User: What is the target, and where is the site?

Reply: It is a DUF2141 domain-containing protein from Bacteroidota, possibly just one domain of it. The site combines strands with their neighbouring loops.

User: Here is the target: MTSIKTTYNKNSKTLLLSFVILFFSFFSYAQESNTYNVTVTINNVKNSNGVVLLGLHNNTTFMKTKALKNVKSKIEDNKIHITFKDVKPGDYAIMAVHDENENNRMDFDSSGMPKESYGMSNNPMSYGPPQYGDAKFTVTDKDLKLNIRF

And the starting nanobody: QVQLVESGGGSVQAGGSLRLSCAASGYTSSIVKYGWFRQAPGKEREGVAALRVRSGTPYYADSVKGRFTVSLDNAKNTVYLQMNSLKPEDTALYYCAALVMTLNEGGPAKWTTYWGQGTQVTVSA

The predicted pose of the binder on its target:
Amino acid sequence: MTSIKTTYNKNSKTLLLSFVILFFSFFSYAQESNTYNVTVTINNVKNSNGVVLLGLHNNTTFMKTKALKNVKSKIEDNKIHITFKDVKPGDYAIMAVHDENENNRMDFDSSGMPKESYGMSNNPMSYGPPQYGDAKFTVTDKDLKLNIRF
Amino acid sequence: QVQLVESGGGSVQAGGSLRLSCAASGYTSSIVKYGWFRQAPGKEREGVAALRVRSGTPYYADSVKGRFTVSLDNAKNTVYLQMNSLKPEDTALYYCAALVMTLNEGGPAKWTTYWGQGTQVTVSA
């Protein structure tokens, strides 16, 4: 009788401590796996010259400074398919531009041809500068696939 | 930098037509979109029409669809707003805007909007 009670008290304290340790380990493990992929397709690139540059932005970087993540996509058959890896949950917007001469600068040609093609997440129509709220999407608990139009 | 000069404003009777012009100069090859905006007295500035330079895709506010046409002469760096079937409600100061995009190694880094000083359109009943 008395040794069974003593054993239950030891086992209960050991089980409680083990449960707390397992619980903390579970939290750490869950945090490490809390990222997602955002895959972008563009099916209407004007030609296959150069590359497509894509930037993943938040509300503080959009239209203002360097993106949080940047990817460069080759163009095959006037299309691109590329992934932003390791994206934490949150709100974002994507800007894409066709850099035909691969100079990372605004495209100029000697004939006065039009400037770079661009697009953004949600494909908004607007009169003025791009707005973060119109391009915004949310990463929550799964991978995303987005289509952007030039 | 980019400079924008509007012209073609004036007074017209309802049902009349005007053509606004916006001549862009300076570093114009970086312009990716032109926009037309208007502001009536006591009202917020509103978008009227826009044109993406590369694709030539236009779009219009519902209040002007079928009456206004935006176009671009890329060789002259001049965007136009043809305004037909004008109404007294179209009375406003009309602004041209040019949207410039700056790239960096990772893609678009900065967007700048240049504005003209505006041209007055007055439509009398």

Reply: Numbering is sequential along each chain, not by an antibody scheme. All structures and binding effects here are computed, so they are presumably reasonable guesses rather than measurements. Each step mutates the parent sequence, the best binder so far.

User: The first step combines p.Tyr59Asp and p.Gly106Arg. In CDR2, Tyr59 lies against target Met125, Ser126 and Tyr127; CDR3's Gly106 has no steady partner.

Reply: Predicted affinity falls sharply, and both are discarded. No reliable pose emerges. Trading a ring for a charge may spoil the packing, but the arginine could also be responsible.

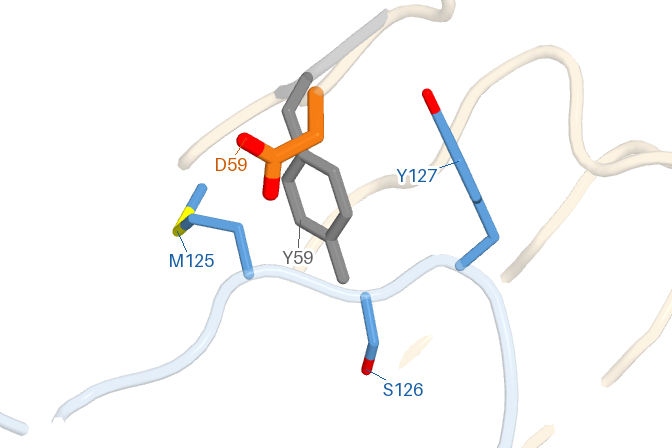
p.Tyr59Asp overlaid on the parent pose by target Met125, Ser126 and Tyr127, with the old side chain gray, the new orange and target residues blue. Dashes in these pictures mark polar contacts in a single prediction; the text follows the consensus of the predictions, so the two can differ.

User: What about p.Ser29Gln in CDR1, where serine touches target Phe108?

Reply: Predicted affinity is essentially unchanged, so serine stays. Glutamine meets the same ring, and its extra length apparently adds little.

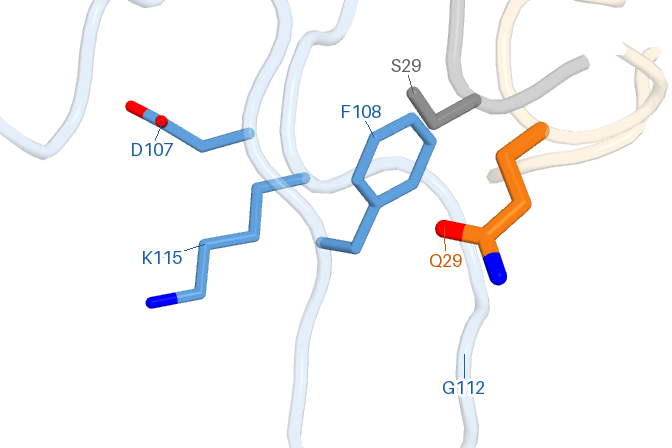
p.Ser29Gln near target Asp107 and Phe108.

User: CDR2's Ala50 rests against target Tyr127. What does p.Ala50Tyr do?

Reply: It is predicted to impair binding severely and is dropped. The model cannot place the binder with confidence; a large ring probably crowds Tyr127.

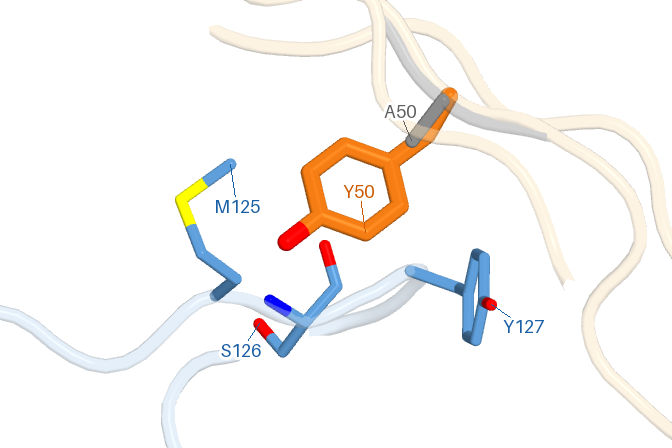
p.Ala50Tyr overlaid on the parent pose by target Ser126 and Tyr127.

User: And p.Met101Phe? This CDR3 methionine contacts target Val97, Met106 and Tyr118.

Reply: Predicted affinity decreases greatly, so methionine remains. No dependable pose is found. Both side chains are hydrophobic, but a rigid ring may not fit where a flexible chain does.

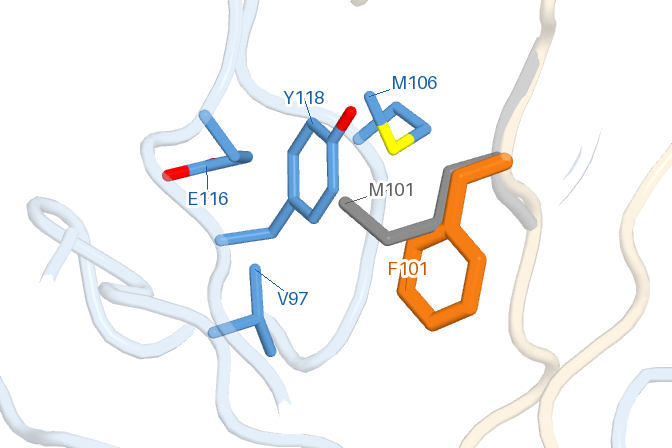
p.Met101Phe overlaid on the parent pose among target Val97, Met106 and Tyr118.

User: Next come p.Ser30Arg and p.Trp111Phe. Ser30 in CDR1 touches target Met106, and Trp111 in CDR3 meets target Met63, Met95, Tyr118 and Pro130.

Reply: Predicted affinity rises, and both enter the parent sequence. Each new residue keeps the old partners, while binder Met101 gains target Glu116 and binder Leu99 loses target Pro130. The smaller ring may fit this hydrophobic patch better, but neither mutation can be credited alone.

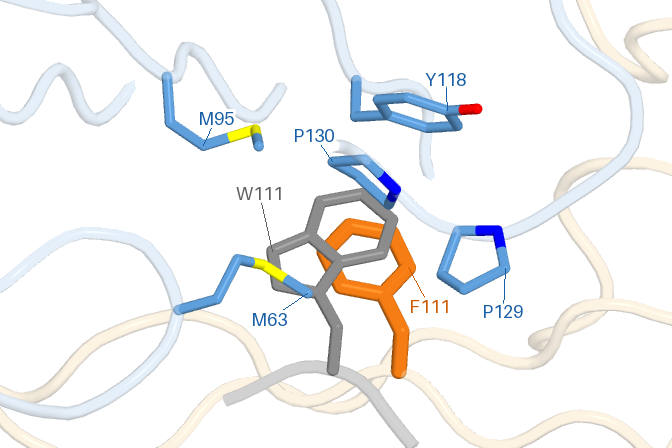
p.Trp111Phe among target Met63, Met95, Tyr118 and Pro130.

User: How about p.Ala50Pro with p.Phe111Leu? Ala50 adjoins target Tyr127, and Phe111 covers that same patch.

Reply: The pair is predicted to impair binding heavily and is rejected. The pose is uncertain. Proline may distort the binder's backbone, or leucine may cover the patch poorly.

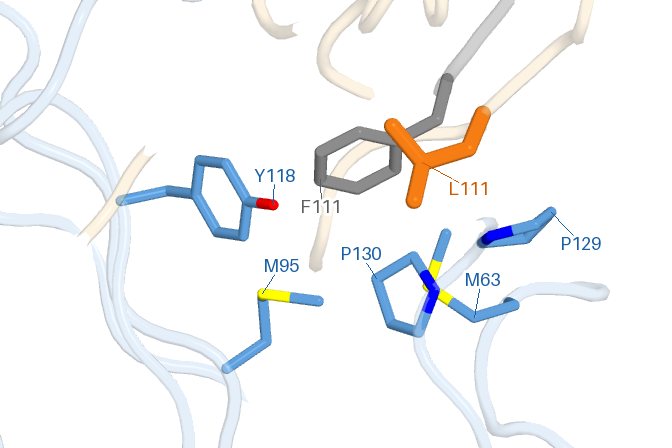
p.Phe111Leu near target Met63, Met95, Tyr118 and Pro130.

User: What of p.Ala50Tyr in the current parent sequence, with alanine still against target Tyr127?

Reply: Predicted affinity again falls steeply, and alanine stays. This time there is a pose: the tyrosine touches target Met125 and Tyr127, but binder Lys33 loses hydrogen bonds to target Ser126 and the Gly128 backbone. The bulk seems to disturb this loop's fit.

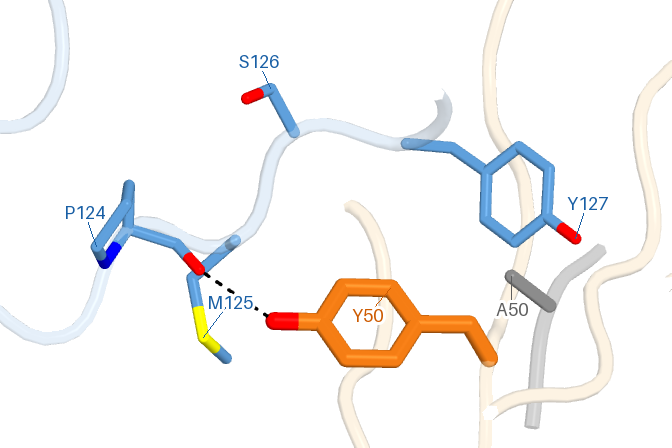
p.Ala50Tyr beside target Met125 and Tyr127.

User: CDR3's Leu99 sits against target Tyr118 and Pro129. How does p.Leu99Arg fare?

Reply: Predicted affinity decreases sharply, so it is set aside. No trustworthy pose results, perhaps because a charge is costly to bury between these rings.

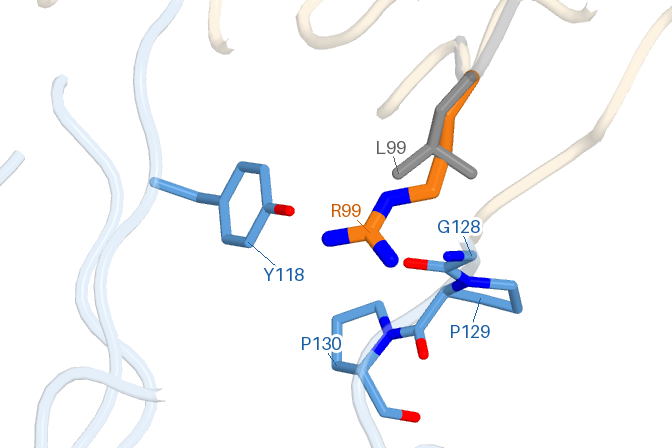
p.Leu99Arg overlaid on the parent pose by target Tyr118 and Pro129.

User: Take p.Val32Ile with p.Tyr59Phe. CDR1's Val32 touches target Tyr118, and Tyr59 lines target Met125 through Tyr127.

Reply: Predicted affinity falls, and neither is kept. Ile32 still meets Tyr118, but Phe59 retains only Met125. The hydroxyl may help seat the ring, though the bulkier isoleucine could contribute.

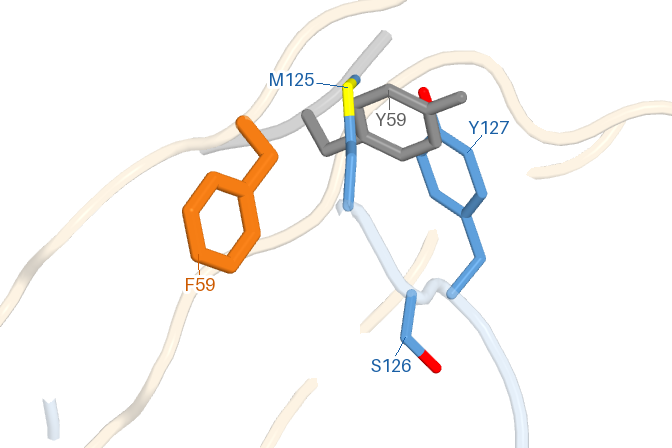
p.Tyr59Phe beside target Met125, Ser126 and Tyr127.

User: And p.Thr28Glu with p.Val32Tyr, both in CDR1? Thr28 has no regular contact, while Val32 leans on target Tyr118.

Reply: Together they are predicted to impair binding greatly, and both are dropped. The binder finds no convincing placement. Tyrosine may be too large here, although glutamate's effect cannot be separated.

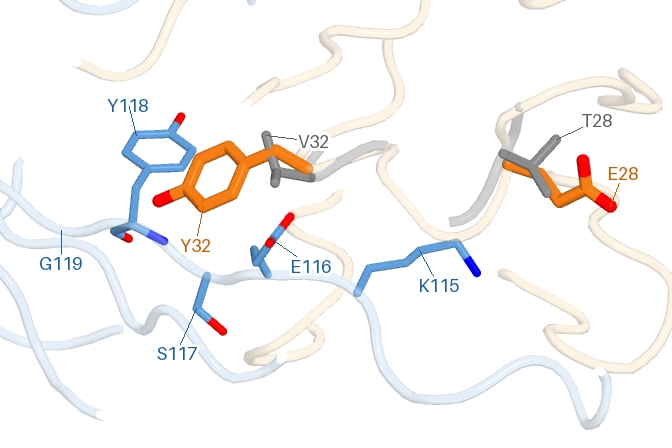
p.Val32Tyr and p.Thr28Glu overlaid on the parent pose near target Glu116 and Tyr118.

User: What does p.Ala50Val do at the contact with target Tyr127?

Reply: Predicted affinity decreases steeply, so alanine remains. There is no reliable pose. Since valine and tyrosine both do poorly, even modest bulk seems too much.

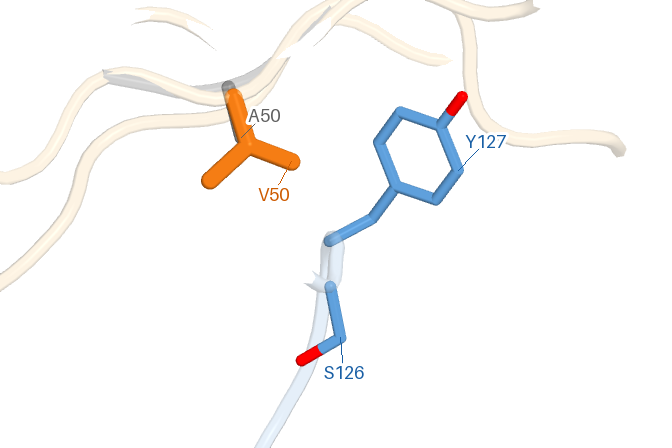
p.Ala50Val overlaid on the parent pose by target Ser126 and Tyr127.

User: Consider p.Lys33Asn with p.Leu103Gly. CDR1's Lys33 hydrogen-bonds to target Tyr118, Ser126 and the backbone of Ser126 and Gly128. CDR3's Leu103 touches target Val97 and Asp99.

Reply: Predicted affinity falls a long way, and the pair is discarded. The pose shifts: Asn33 keeps only the Ser126 backbone bond, Gly103 grazes target Phe108, and binder Tyr59 and Ala61 lose target Tyr127. Asparagine is probably too short to replace lysine, though glycine may also loosen CDR3.

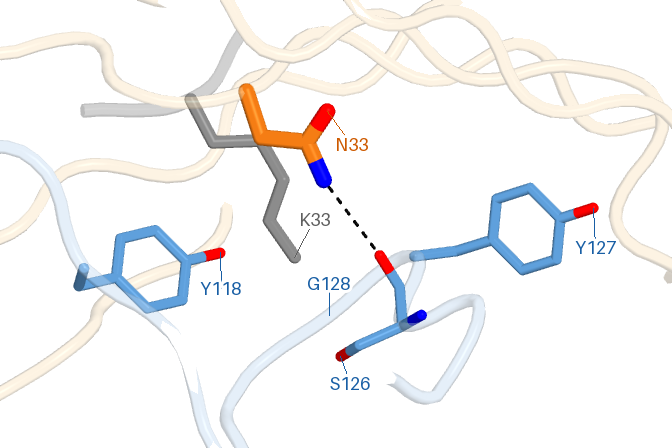
p.Lys33Asn near target Tyr118, Ser126 and Gly128.

User: What about p.Leu103His with p.Phe111Lys? Leu103 meets target Val97 and Asp99; Phe111 meets target Met63, Met95, Tyr118 and Pro130.

Reply: They are predicted to impair binding severely, and neither is retained. No credible pose appears. A charge in the hydrophobic patch is a plausible cause, but histidine's share is unknown.

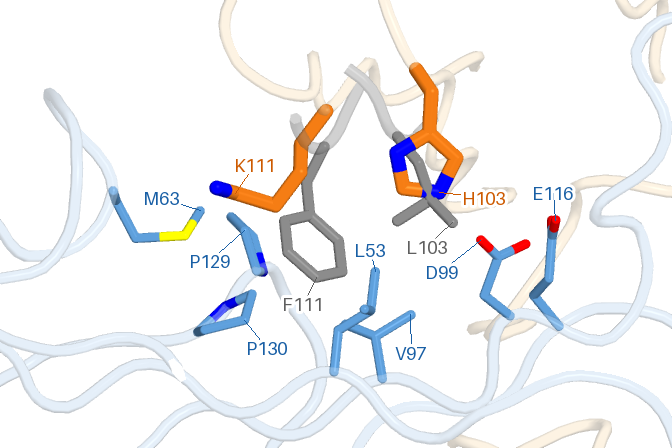
p.Phe111Lys and p.Leu103His overlaid on the parent pose near target Met63, Val97 and Pro130.

User: And p.Leu99Tyr, where leucine touches target Tyr118 and Pro129?

Reply: Predicted affinity increases, and Tyr99 joins the parent sequence. It lies along target Tyr127, Gly128 and Pro129 and hydrogen-bonds to the Tyr127 backbone. Unlike arginine, it offers an uncharged ring with a polar tip, which likely suits this loop.

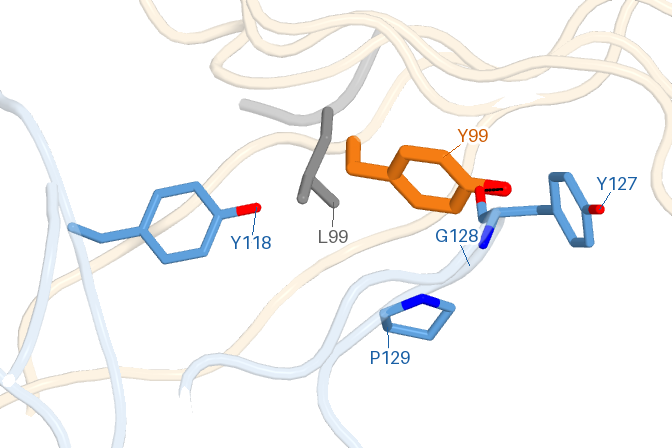
p.Leu99Tyr beside target Tyr127, Gly128 and Pro129.

User: CDR3's Pro108 now touches target Met95 and Val97. What does p.Pro108Val do?

Reply: Predicted affinity holds about level, so proline stays. Valine contacts target His57, Thr65 and Lys66 instead, apparently an even trade.

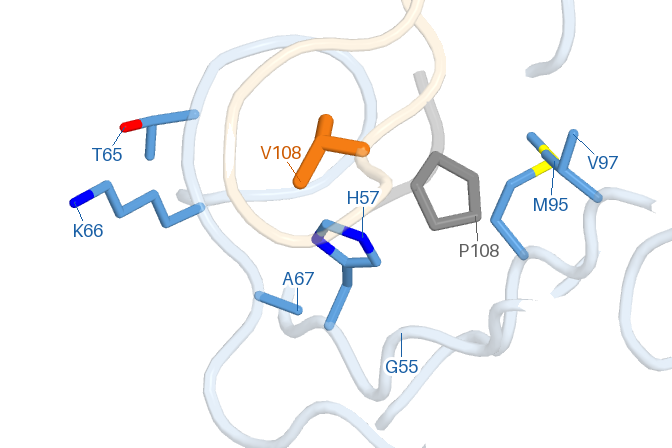
p.Pro108Val near target His57, Thr65, Lys66 and Met95.

User: How about p.Leu103Ser? The leucine now rests against target Val97, Asn104 and Arg105.

Reply: It is predicted to improve binding and is carried forward. Serine only brushes target Val97, Arg105 and Met106, so contacts do not explain the gain. A small polar residue may let CDR3 settle better.

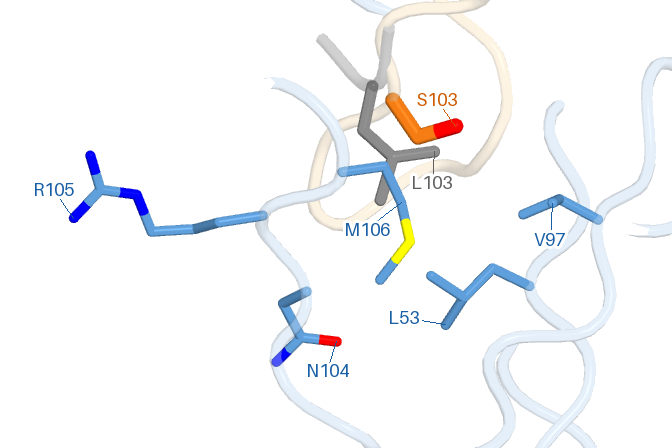
p.Leu103Ser near target Val97, Arg105 and Met106.

User: Which design is best overall?

Reply: The one carrying p.Ser30Arg, p.Leu99Tyr, p.Leu103Ser and p.Trp111Phe. Its predicted affinity is far above the starting design's, with a confidently modelled interface.

Its sequence is: QVQLVESGGGSVQAGGSLRLSCAASGYTSRIVKYGWFRQAPGKEREGVAALRVRSGTPYYADSVKGRFTVSLDNAKNTVYLQMNSLKPEDTALYYCAAYVMTSNEGGPAKFTTYWGQGTQVTVSA

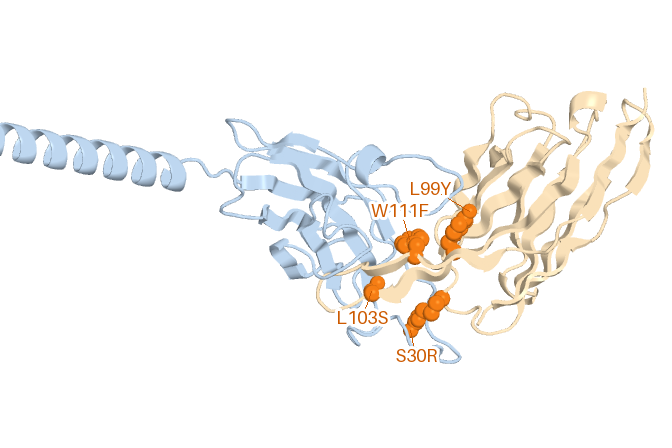
The final complex, target pale blue and binder pale orange, with changed side chains as orange spheres.

User: What does this target want from a binder?

Reply: The predictions favor a close fit around target Met125 through Pro130. On the binder, that means tiny Ala50, a long Lys33 for hydrogen bonds, and tyrosines at 59 and 99. Around target Val97, Tyr118 and Met63, they favor hydrophobic binder residues: compact Val32, flexible Met101 and aromatic Phe111. Binder position 103 does better with serine than leucine, while 29 and 108 tolerate the substitutions tried.

In the final model, binder Arg30 hydrogen-bonds to the target Phe108 backbone, though it was never introduced alone. Binder Arg52 bonds to the target Tyr118 backbone and binder Arg54 forms a salt bridge with target Glu100, but neither was varied.

The predictions argue against bulk at binder position 50, phenylalanine at 101 and arginine at 99. Less certainly, since these came in pairs, they disfavor enlarging 32, shortening 33, replacing Tyr59, and leucine or lysine at 111.